User: The target is a DUF6292 domain-containing protein from Actinoplanes.

Target sequence: MTPWEYLRAVAEALEAAGVAVADWRADDDEGWIPFDRARPSAVTWDYDQAGLGWSAQTGWYLLLITSPGRRVSRPLPATATAEPSVVVAAVLDCR

Starting nanobody, numbered sequentially along its chain: QVQLQESGGGLVQAGGSLRLSCAASGTSFYIFFMGWYRQAPGKEREFVAAISNDGRTNYADSVKGRFTISRDNAKNTVYLQMNSLKPEDTAVYYCAVLAIIIAGLEVETYWGQGTQVTVSS

Backbone model:
């Protein structure tokens, strides 16, 4: 499974669990799943932008972003190869 | 890693209109918002308008009702429609883009070179 296919699977699992996502992007080593702020969602944060970062080396992170580009990273308890359901559970636990 | 191409500035009579464009290009990035700032001679750069990737807009009070920001996500392009222009709108207008670069998950603000807008009375 390519990183792109893996991130798609996680994004689809998030949607199925009621977490609104806007997109998914990946290269070989990193990925990004932005949350969709235009729709109701099981999770929200009081930040300008929010999403999930993925690193093939270090796993999943919640990324919270304020203008003009400062970010806050919170590691999630999900490895880089975690099943999509494990990533979803980790996201829901951060509510 | 994000390149910005601005266009659309120029000289216009008071009460006239201009449309600015800014296209973002590059590899492996995701845009959070695009917007416009302006700087008149002897003044600090000030916020004009921004549009987020979900379509939500924000405007400076001085331009509300006269300027409209919009975007074309397929082209990674933001537009600023400037109507009912006043001499006070004379400034260099800068495109600004907040993006994450996927390689390394780097978040940066990218700035255009600026385009001059001159409103004559």
């Amino acid at each position: 499974m390519t990183p792109w296919e893996y991130l798609r699977a996680v994004a689809e699992a998030l949607e199925a669990a009621g977490v609104a996502v806007a997109d998914w992007r990946a290269d070989d080593d990193e990925g990004w799943i932005p949350f969709d702020r235009a729709r109701p969602s099981a999770v929200t944060w009081d930040y300008d932008q929010a999403g999930l970062g993925w690193s093939a080396q270090t796993g999943w992170y919640l990324l919270l972003i304020t203008s003009p580009g400062r970010r806050v990273s919170r590691p999630l308890p999900a490895t880089a190869t975690a099943e999509p359901s494990v990533v979803v559970a980790a996201v829901l636990d951060c509510r | 890693q994000v390149q910005l191409q601005e266009s659309g500035g120029g000289l216009v009579q008071a009460g006239g209109s201009l449309r600015l464009s800014c296209a973002a290009s590059g590899t492996s990035f995701y845009i959070f918002f695009m917007g416009w700032y302006r700087q008149a001679p002897g003044k600090e750069r000030e916020f004009v308008a921004a549009i987020s990737n979900d379509g939500r807009t924000n405007y400076a009070d001085s331009v509300k009702g006269r300027f409209t920001i919009s975007r074309d996500n397929a082209k990674n392009t933001v537009y600023l429609q400037m109507n009912s222009l006043k001499p006070e709108d004379t400034a260099v207008y800068y495109c600004a883009v907040l993006a994450i670069i996927i390689a390394g998950l780097e978040v940066e603000t990218y700035w255009g070179q600026g385009t001059q807008v001159t409103v004559s009375s």

All structures and outcomes here are computed predictions, with no experimental measurement behind them.

If F29H and A103P go into the binder, is the complex more or less stable?

Reply: Less stable, by prediction. Binder Phe29 in CDR1 only grazes target Arg25, and Ala103 in CDR3 grazes target Asp27 and Glu30. The variant has no reliable placement, and those light contacts don't explain the loss. The starting design remains the running best.

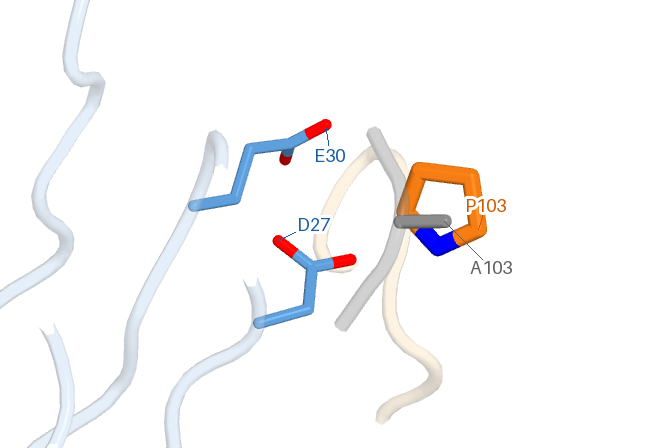
A103P beside target Asp27 and Glu30, with the old side chain gray, the new one orange and target residues blue. Here and below, any dashes link polar atoms that lie close in one sampled model; a bond that most other predictions lack is treated as absent in the text.

User: Is the E106K variant's binding stronger or weaker?

Reply: Stronger, as modelled. Glu106 in CDR3 has no steady partner, whereas Lys106 brushes target Arg71, and neighboring binder Val107 now rests against that arginine. Two positive charges would hardly attract, so the benefit may come from how the loop settles. E106K joins the running best.

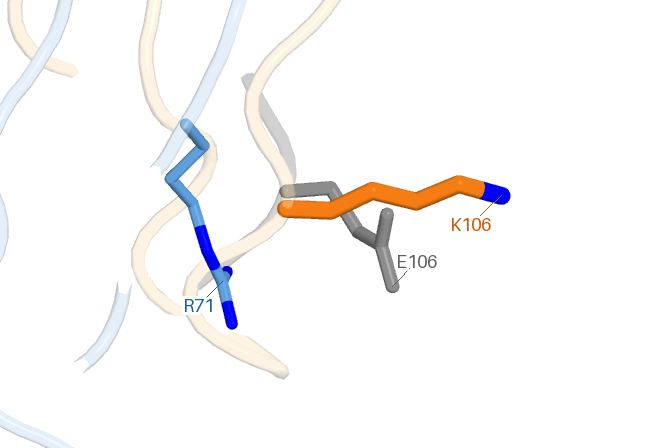
E106K beside target Arg71.

User: Do Y30F, N53R and I101S strengthen binding?

Reply: No, predicted binding gets much weaker. Binder Tyr30 lies against target Trp32 and Pro34, Asn53 in CDR2 hydrogen-bonds to target Gln49, and Ile101 in CDR3 has no steady contact. The variant finds no dependable position. Losing the tyrosine hydroxyl or the short amide could matter, but this round can't separate the swaps. All are dropped.

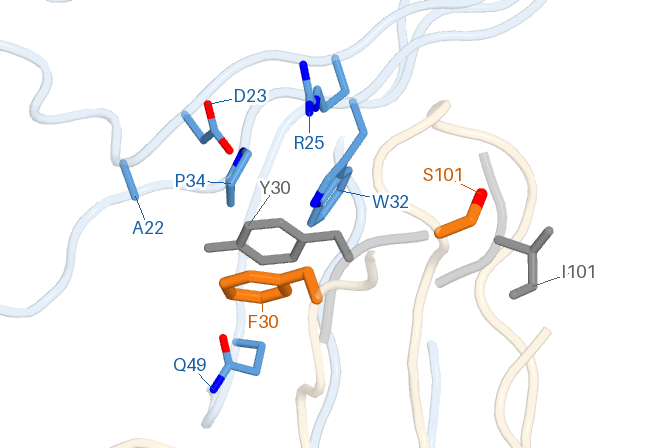
Y30F and I101S, with target Asp23, Trp32, Pro34 and Gln49.

User: With A103N and G104R, is the complex more or less stable?

Reply: Far less stable in the prediction, so neither stays. Binder Ala103 skims target Asp27 and Glu30, and binder Gly104 makes a backbone hydrogen bond to that glutamate. No convincing arrangement emerges afterward. Arginine might seem suited to this acidic patch, but the loop may need glycine's flexibility.

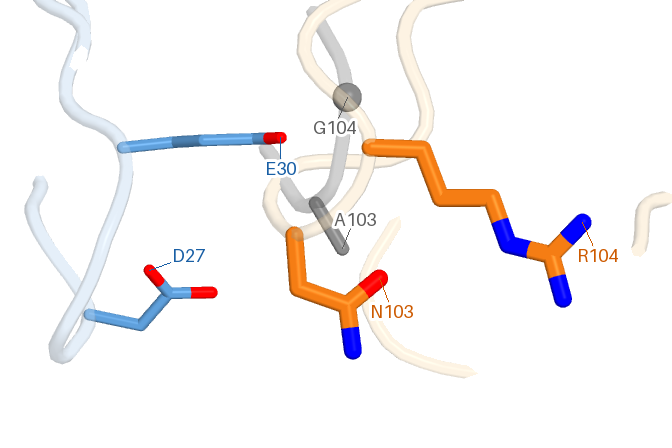
A103N and G104R beside target Asp27 and Glu30.

User: Which word fits binding with F32Y, I100T and T109V: stronger or weaker?

Reply: Much weaker, as computed, and all are discarded. Phe32 in CDR1 nestles against target Trp32, Gln49 and Ile65. In CDR3, Ile100 meets the same tryptophan and Thr109 hydrogen-bonds to target Pro68's backbone. The variant's placement is uncertain; adding hydroxyls at a largely hydrophobic contact is a plausible cost.

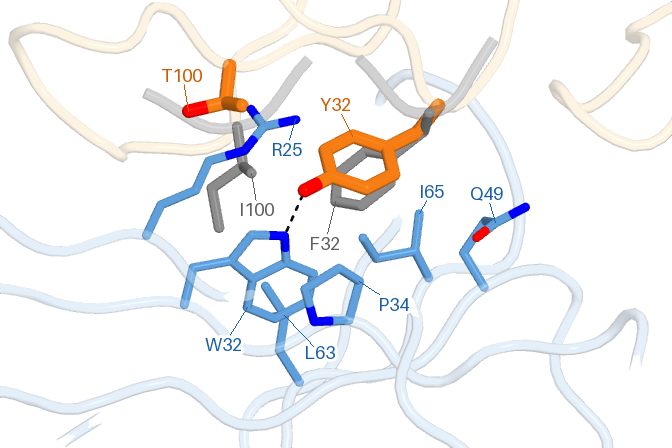
F32Y and I100T, with target Trp32, Gln49, Leu63 and Ile65.

User: Do S28N and L105M strengthen binding?

Reply: Yes, they are predicted to. In CDR1, Ser28 has no steady partner, but Asn28 hydrogen-bonds to target Ala26's backbone. In CDR3, Leu105 lies against target Glu30 and Gly53; the more flexible Met105 lies along target Glu30, Gly31 and Trp32, keeping a backbone hydrogen bond to Arg71 and adding one to Glu30. Binder Tyr30 also gains target Asp23, while binder Leu98 loses target Gly69. Either swap could be responsible, and both enter the running best.

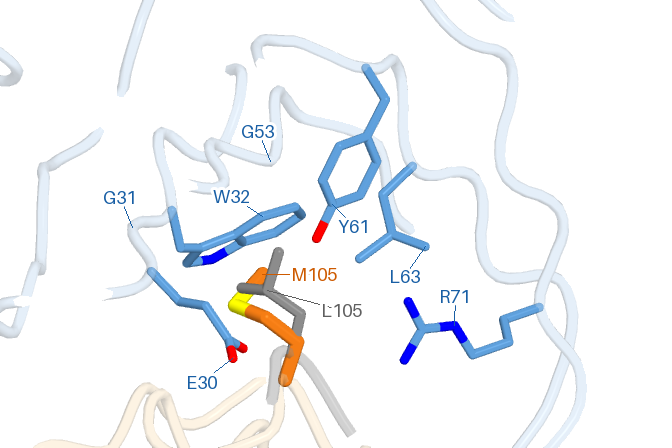
L105M among target Glu30, Gly31, Trp32, Gly53 and Arg71.

User: Would I100W make the complex more or less stable?

Reply: Much less stable, by prediction. Binder Ile100 sits against target Trp32, and with tryptophan there the binder can't be placed reliably. The double ring is probably too bulky for the space. Ile100 stays.

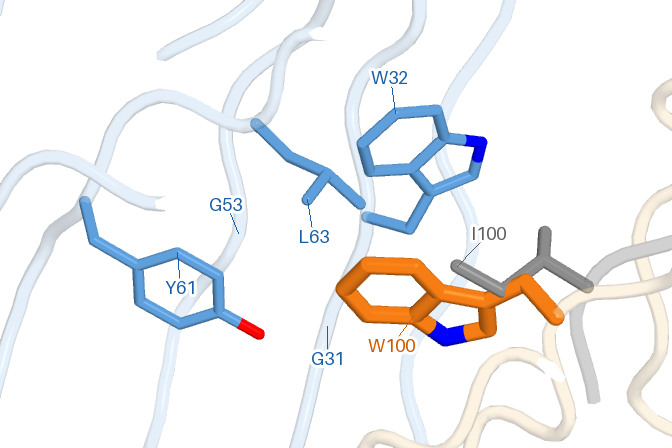
I100W, with target Trp32, Tyr61 and Leu63.

User: Stronger or weaker with N53R and D54Y?

Reply: Far weaker in the model, so both CDR2 swaps are dropped. Arg53 merely brushes target Gln49, losing Asn53's hydrogen bond. Binder Asp54 grazes target Arg37 and Ala38, whereas Tyr54 presses against those and Gln49 and hydrogen-bonds to target Phe35's backbone. Binder Phe32 and Phe33 gain contacts too. These gains don't explain the result, though the lost bond or a more positive loop near target Arg37 might.

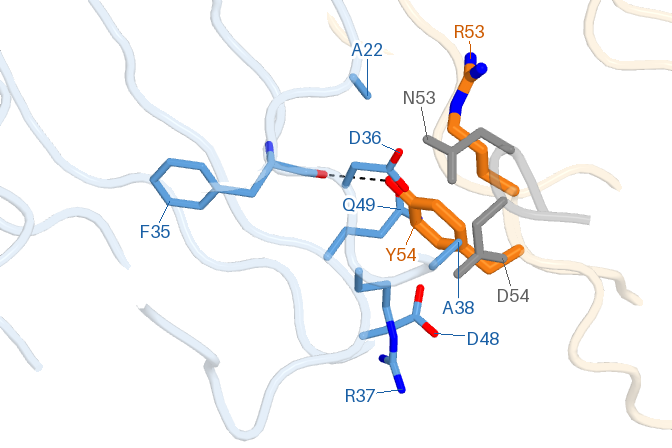
D54Y and N53R, with target Phe35, Arg37, Ala38 and Gln49.

User: Does F32I strengthen binding?

Reply: No, predicted binding stays about the same. Binder Ile32 keeps target Gln49 and Ile65 but loses the ring's contact with target Trp32. Elsewhere, binder Ile100 gains target Ile65 and binder Gly104 loses its hydrogen bond, among other shifts that may cancel out. The running best keeps Phe32.

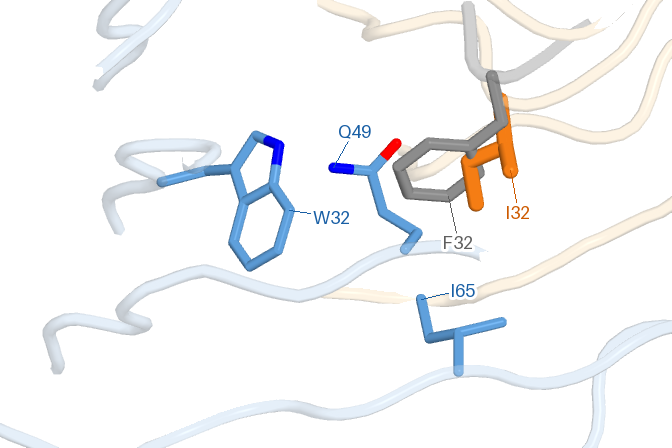
F32I, with target Trp32, Gln49 and Ile65.

User: If T109S goes in, is the complex more or less stable?

Reply: About equally stable, as computed. Binder Thr109 now only skims target Pro68, and the smaller serine has no steady contact, suggesting a peripheral position. Binder Phe29 loses its backbone hydrogen bond to target Arg25 without evident cost. Thr109 stays.

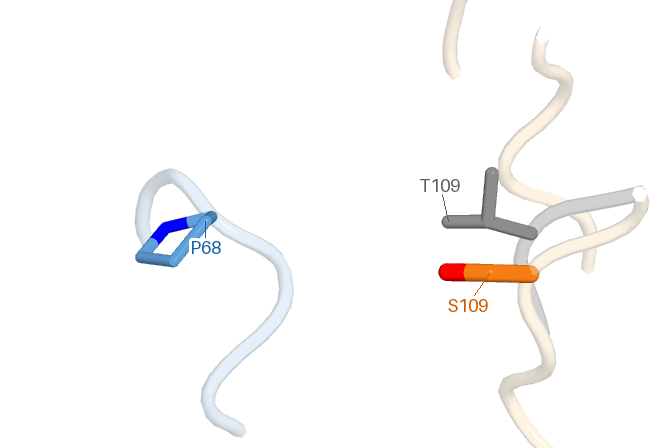
T109S beside target Pro68.

User: Is binding stronger or weaker with L98V?

Reply: Neither; it is predicted to be about equal. Leu98 in CDR3 leans on target Pro68, while the shorter valine has no steady partner, so that contact seems dispensable. The running best is unchanged.

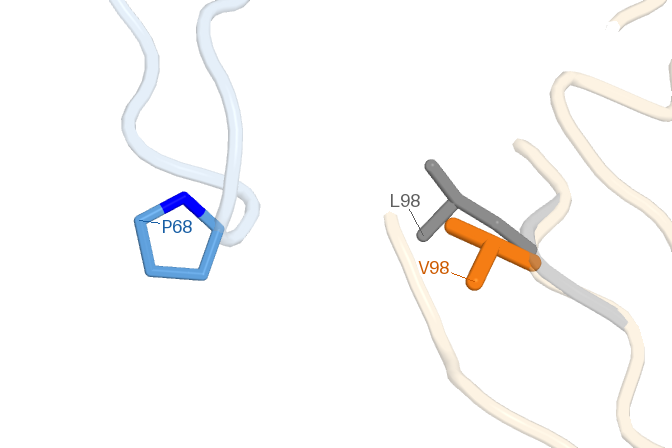
L98V beside target Pro68.

User: Do F33Q, L98T and I100L strengthen binding?

Reply: Yes, modelled binding strengthens, and all three join the running best. Phe33 in CDR1 and Leu98 in CDR3 both rest on target Pro68, a contact their polar replacements give up. Binder Leu100, like isoleucine, meets target Trp32. Its different branching may fit better, but the contacts don't explain the gain, and no swap is isolated.

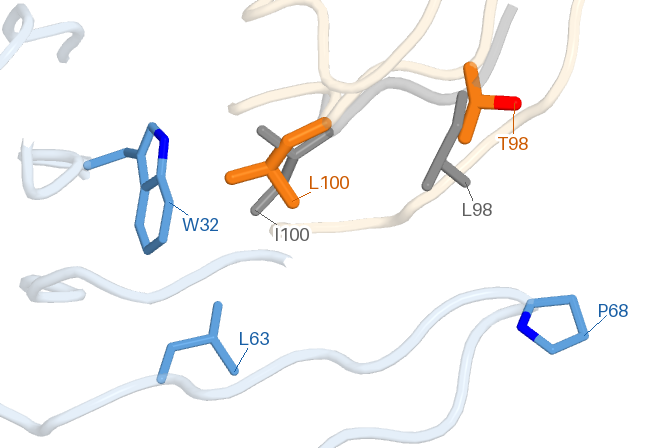
I100L and L98T, with target Trp32, Leu63 and Pro68.

User: With F29P and N53D, is the complex more or less stable?

Reply: Far less stable, by prediction, so neither is kept. Binder Pro29 retains the backbone hydrogen bond to target Arg25, and binder Asp53 still bonds to target Gln49. Despite some new contacts elsewhere, binder Asn28 and Gly104 lose their hydrogen bonds, and Tyr30 loses target Asp23. Proline's rigidity or the added charge may shift the loops.

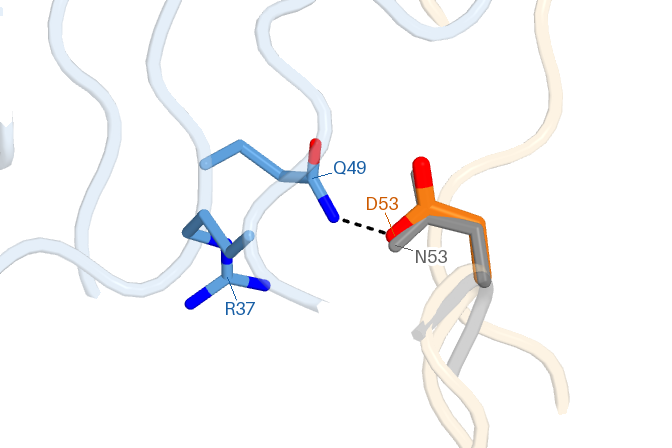
N53D beside target Arg37 and Gln49.

User: Pick the word for binding with N53Q and G104Y: stronger or weaker?

Reply: Much weaker, as modelled. The binder sits differently, with Gln53 grazing target Asp48 instead of bonding to Gln49. Binder Tyr104 trades glycine's bond to target Glu30 for contact with target Arg25 and Trp32, including a backbone hydrogen bond to the latter. The larger side chains may not fit the earlier arrangement. Both are dropped.

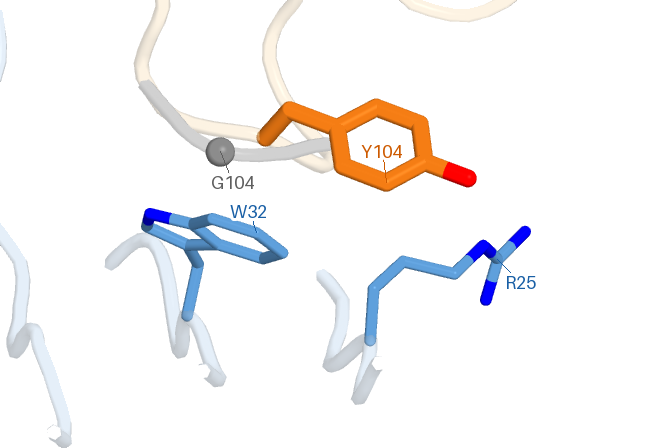
G104Y, with the old binder laid onto the new pose beside target Arg25 and Trp32.

User: Do A103Y and M105Q strengthen binding?

Reply: No, expected binding gets far weaker, and the running best stands. Binder Ala103 lightly touches target Asp27 and Glu30, while binder Met105 covers target Glu30, Gly31 and Trp32. The variant has no trustworthy placement. Polar glutamine may replace methionine poorly, or tyrosine may crowd the loop.

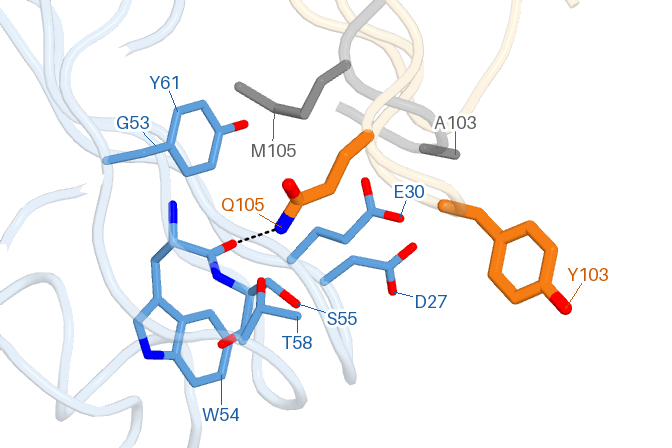
M105Q and A103Y, with target Asp27, Glu30, Gly53 and Tyr61.

User: Would Y30V leave the complex more or less stable?

Reply: Much less stable in the prediction. Binder Tyr30 spans target Asp23, Trp32 and Pro34, and with valine no clear binding position emerges. A short, branched side chain probably can't cover the surface the ring does. Tyr30 stays.

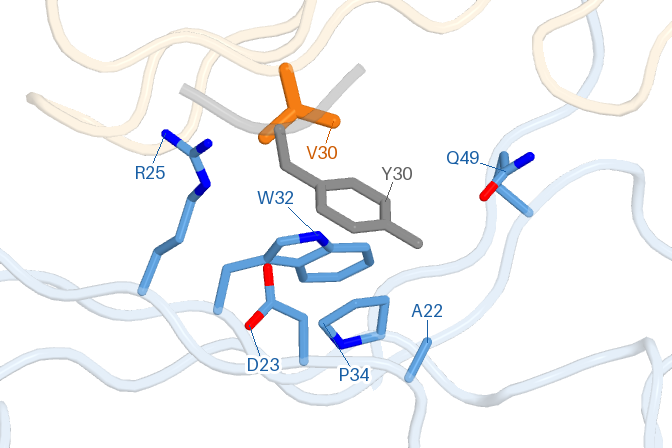
Y30V, with target Asp23, Trp32 and Pro34.

User: Stronger or weaker with F32L, I102P and A103F?

Reply: Far weaker, as computed, so none is kept. Binder Phe32 meets target Trp32, Gln49 and Ile65. In CDR3, Ile102 fits against target Arg25, Ala26, Glu30 and Trp32, while Ala103 makes only glancing contact. The variant can't be positioned with confidence. Since binder position 32 tolerates isoleucine, the CDR3 swaps are likelier culprits, perhaps through stiffening or crowding.

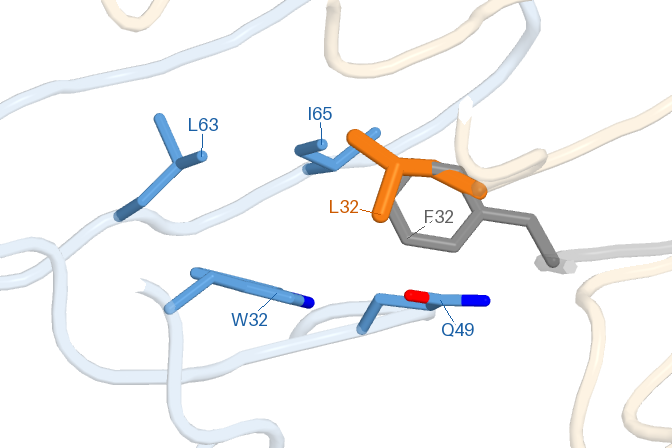
F32L, with target Trp32, Gln49, Leu63 and Ile65.

User: Which design is best overall, and what does this target want?

Reply: The best carries S28N, F33Q, L98T, I100L, L105M and E106K. It is predicted to bind far better than the start, with a confidently modelled interface.

Its sequence: QVQLQESGGGLVQAGGSLRLSCAASGTNFYIFQMGWYRQAPGKEREFVAAISNDGRTNYADSVKGRFTISRDNAKNTVYLQMNSLKPEDTAVYYCAVTALIIAGMKVETYWGQGTQVTVSS

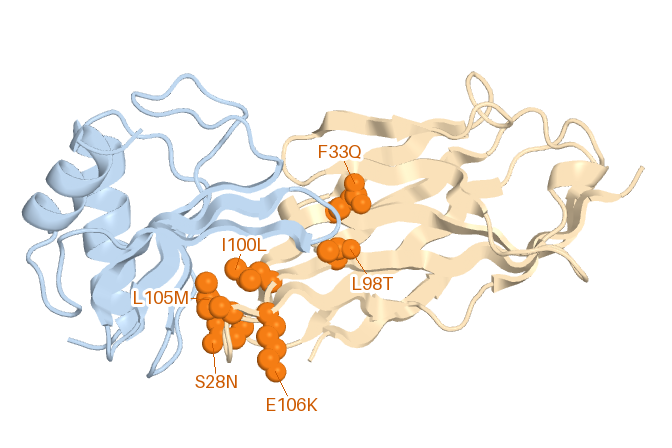
The final complex, with the target pale blue, the binder pale orange and side chains that differ from the start as orange spheres.

The predictions favor a hydrophobic cluster around target Trp32, made of binder Tyr30, Phe32, Leu100, Ile102 and Met105. Position 30 favors its aromatic ring over valine, 32 accepts phenylalanine or isoleucine, and medium-sized nonpolar side chains suit 100, 102 and 105.

Around that cluster, they favor short polar side chains: binder Asn28 bonding to target Ala26's backbone, Asn53 bonding to target Gln49, and Asp54 forming a salt bridge with target Arg37. Binder Phe29, Gly104 and Met105 add backbone hydrogen bonds to target Arg25, Glu30 and Arg71, respectively. Lysine is preferred to glutamate at binder position 106, while contact with target Pro68 appears optional.

In the binder, the predictions most directly disfavor valine at 30 and tryptophan at 100. Less certainly, because those swaps come in groups, they disfavor replacing Asn53, enlarging Ala103 or Gly104, putting proline into the contact loops, or making the cluster more polar.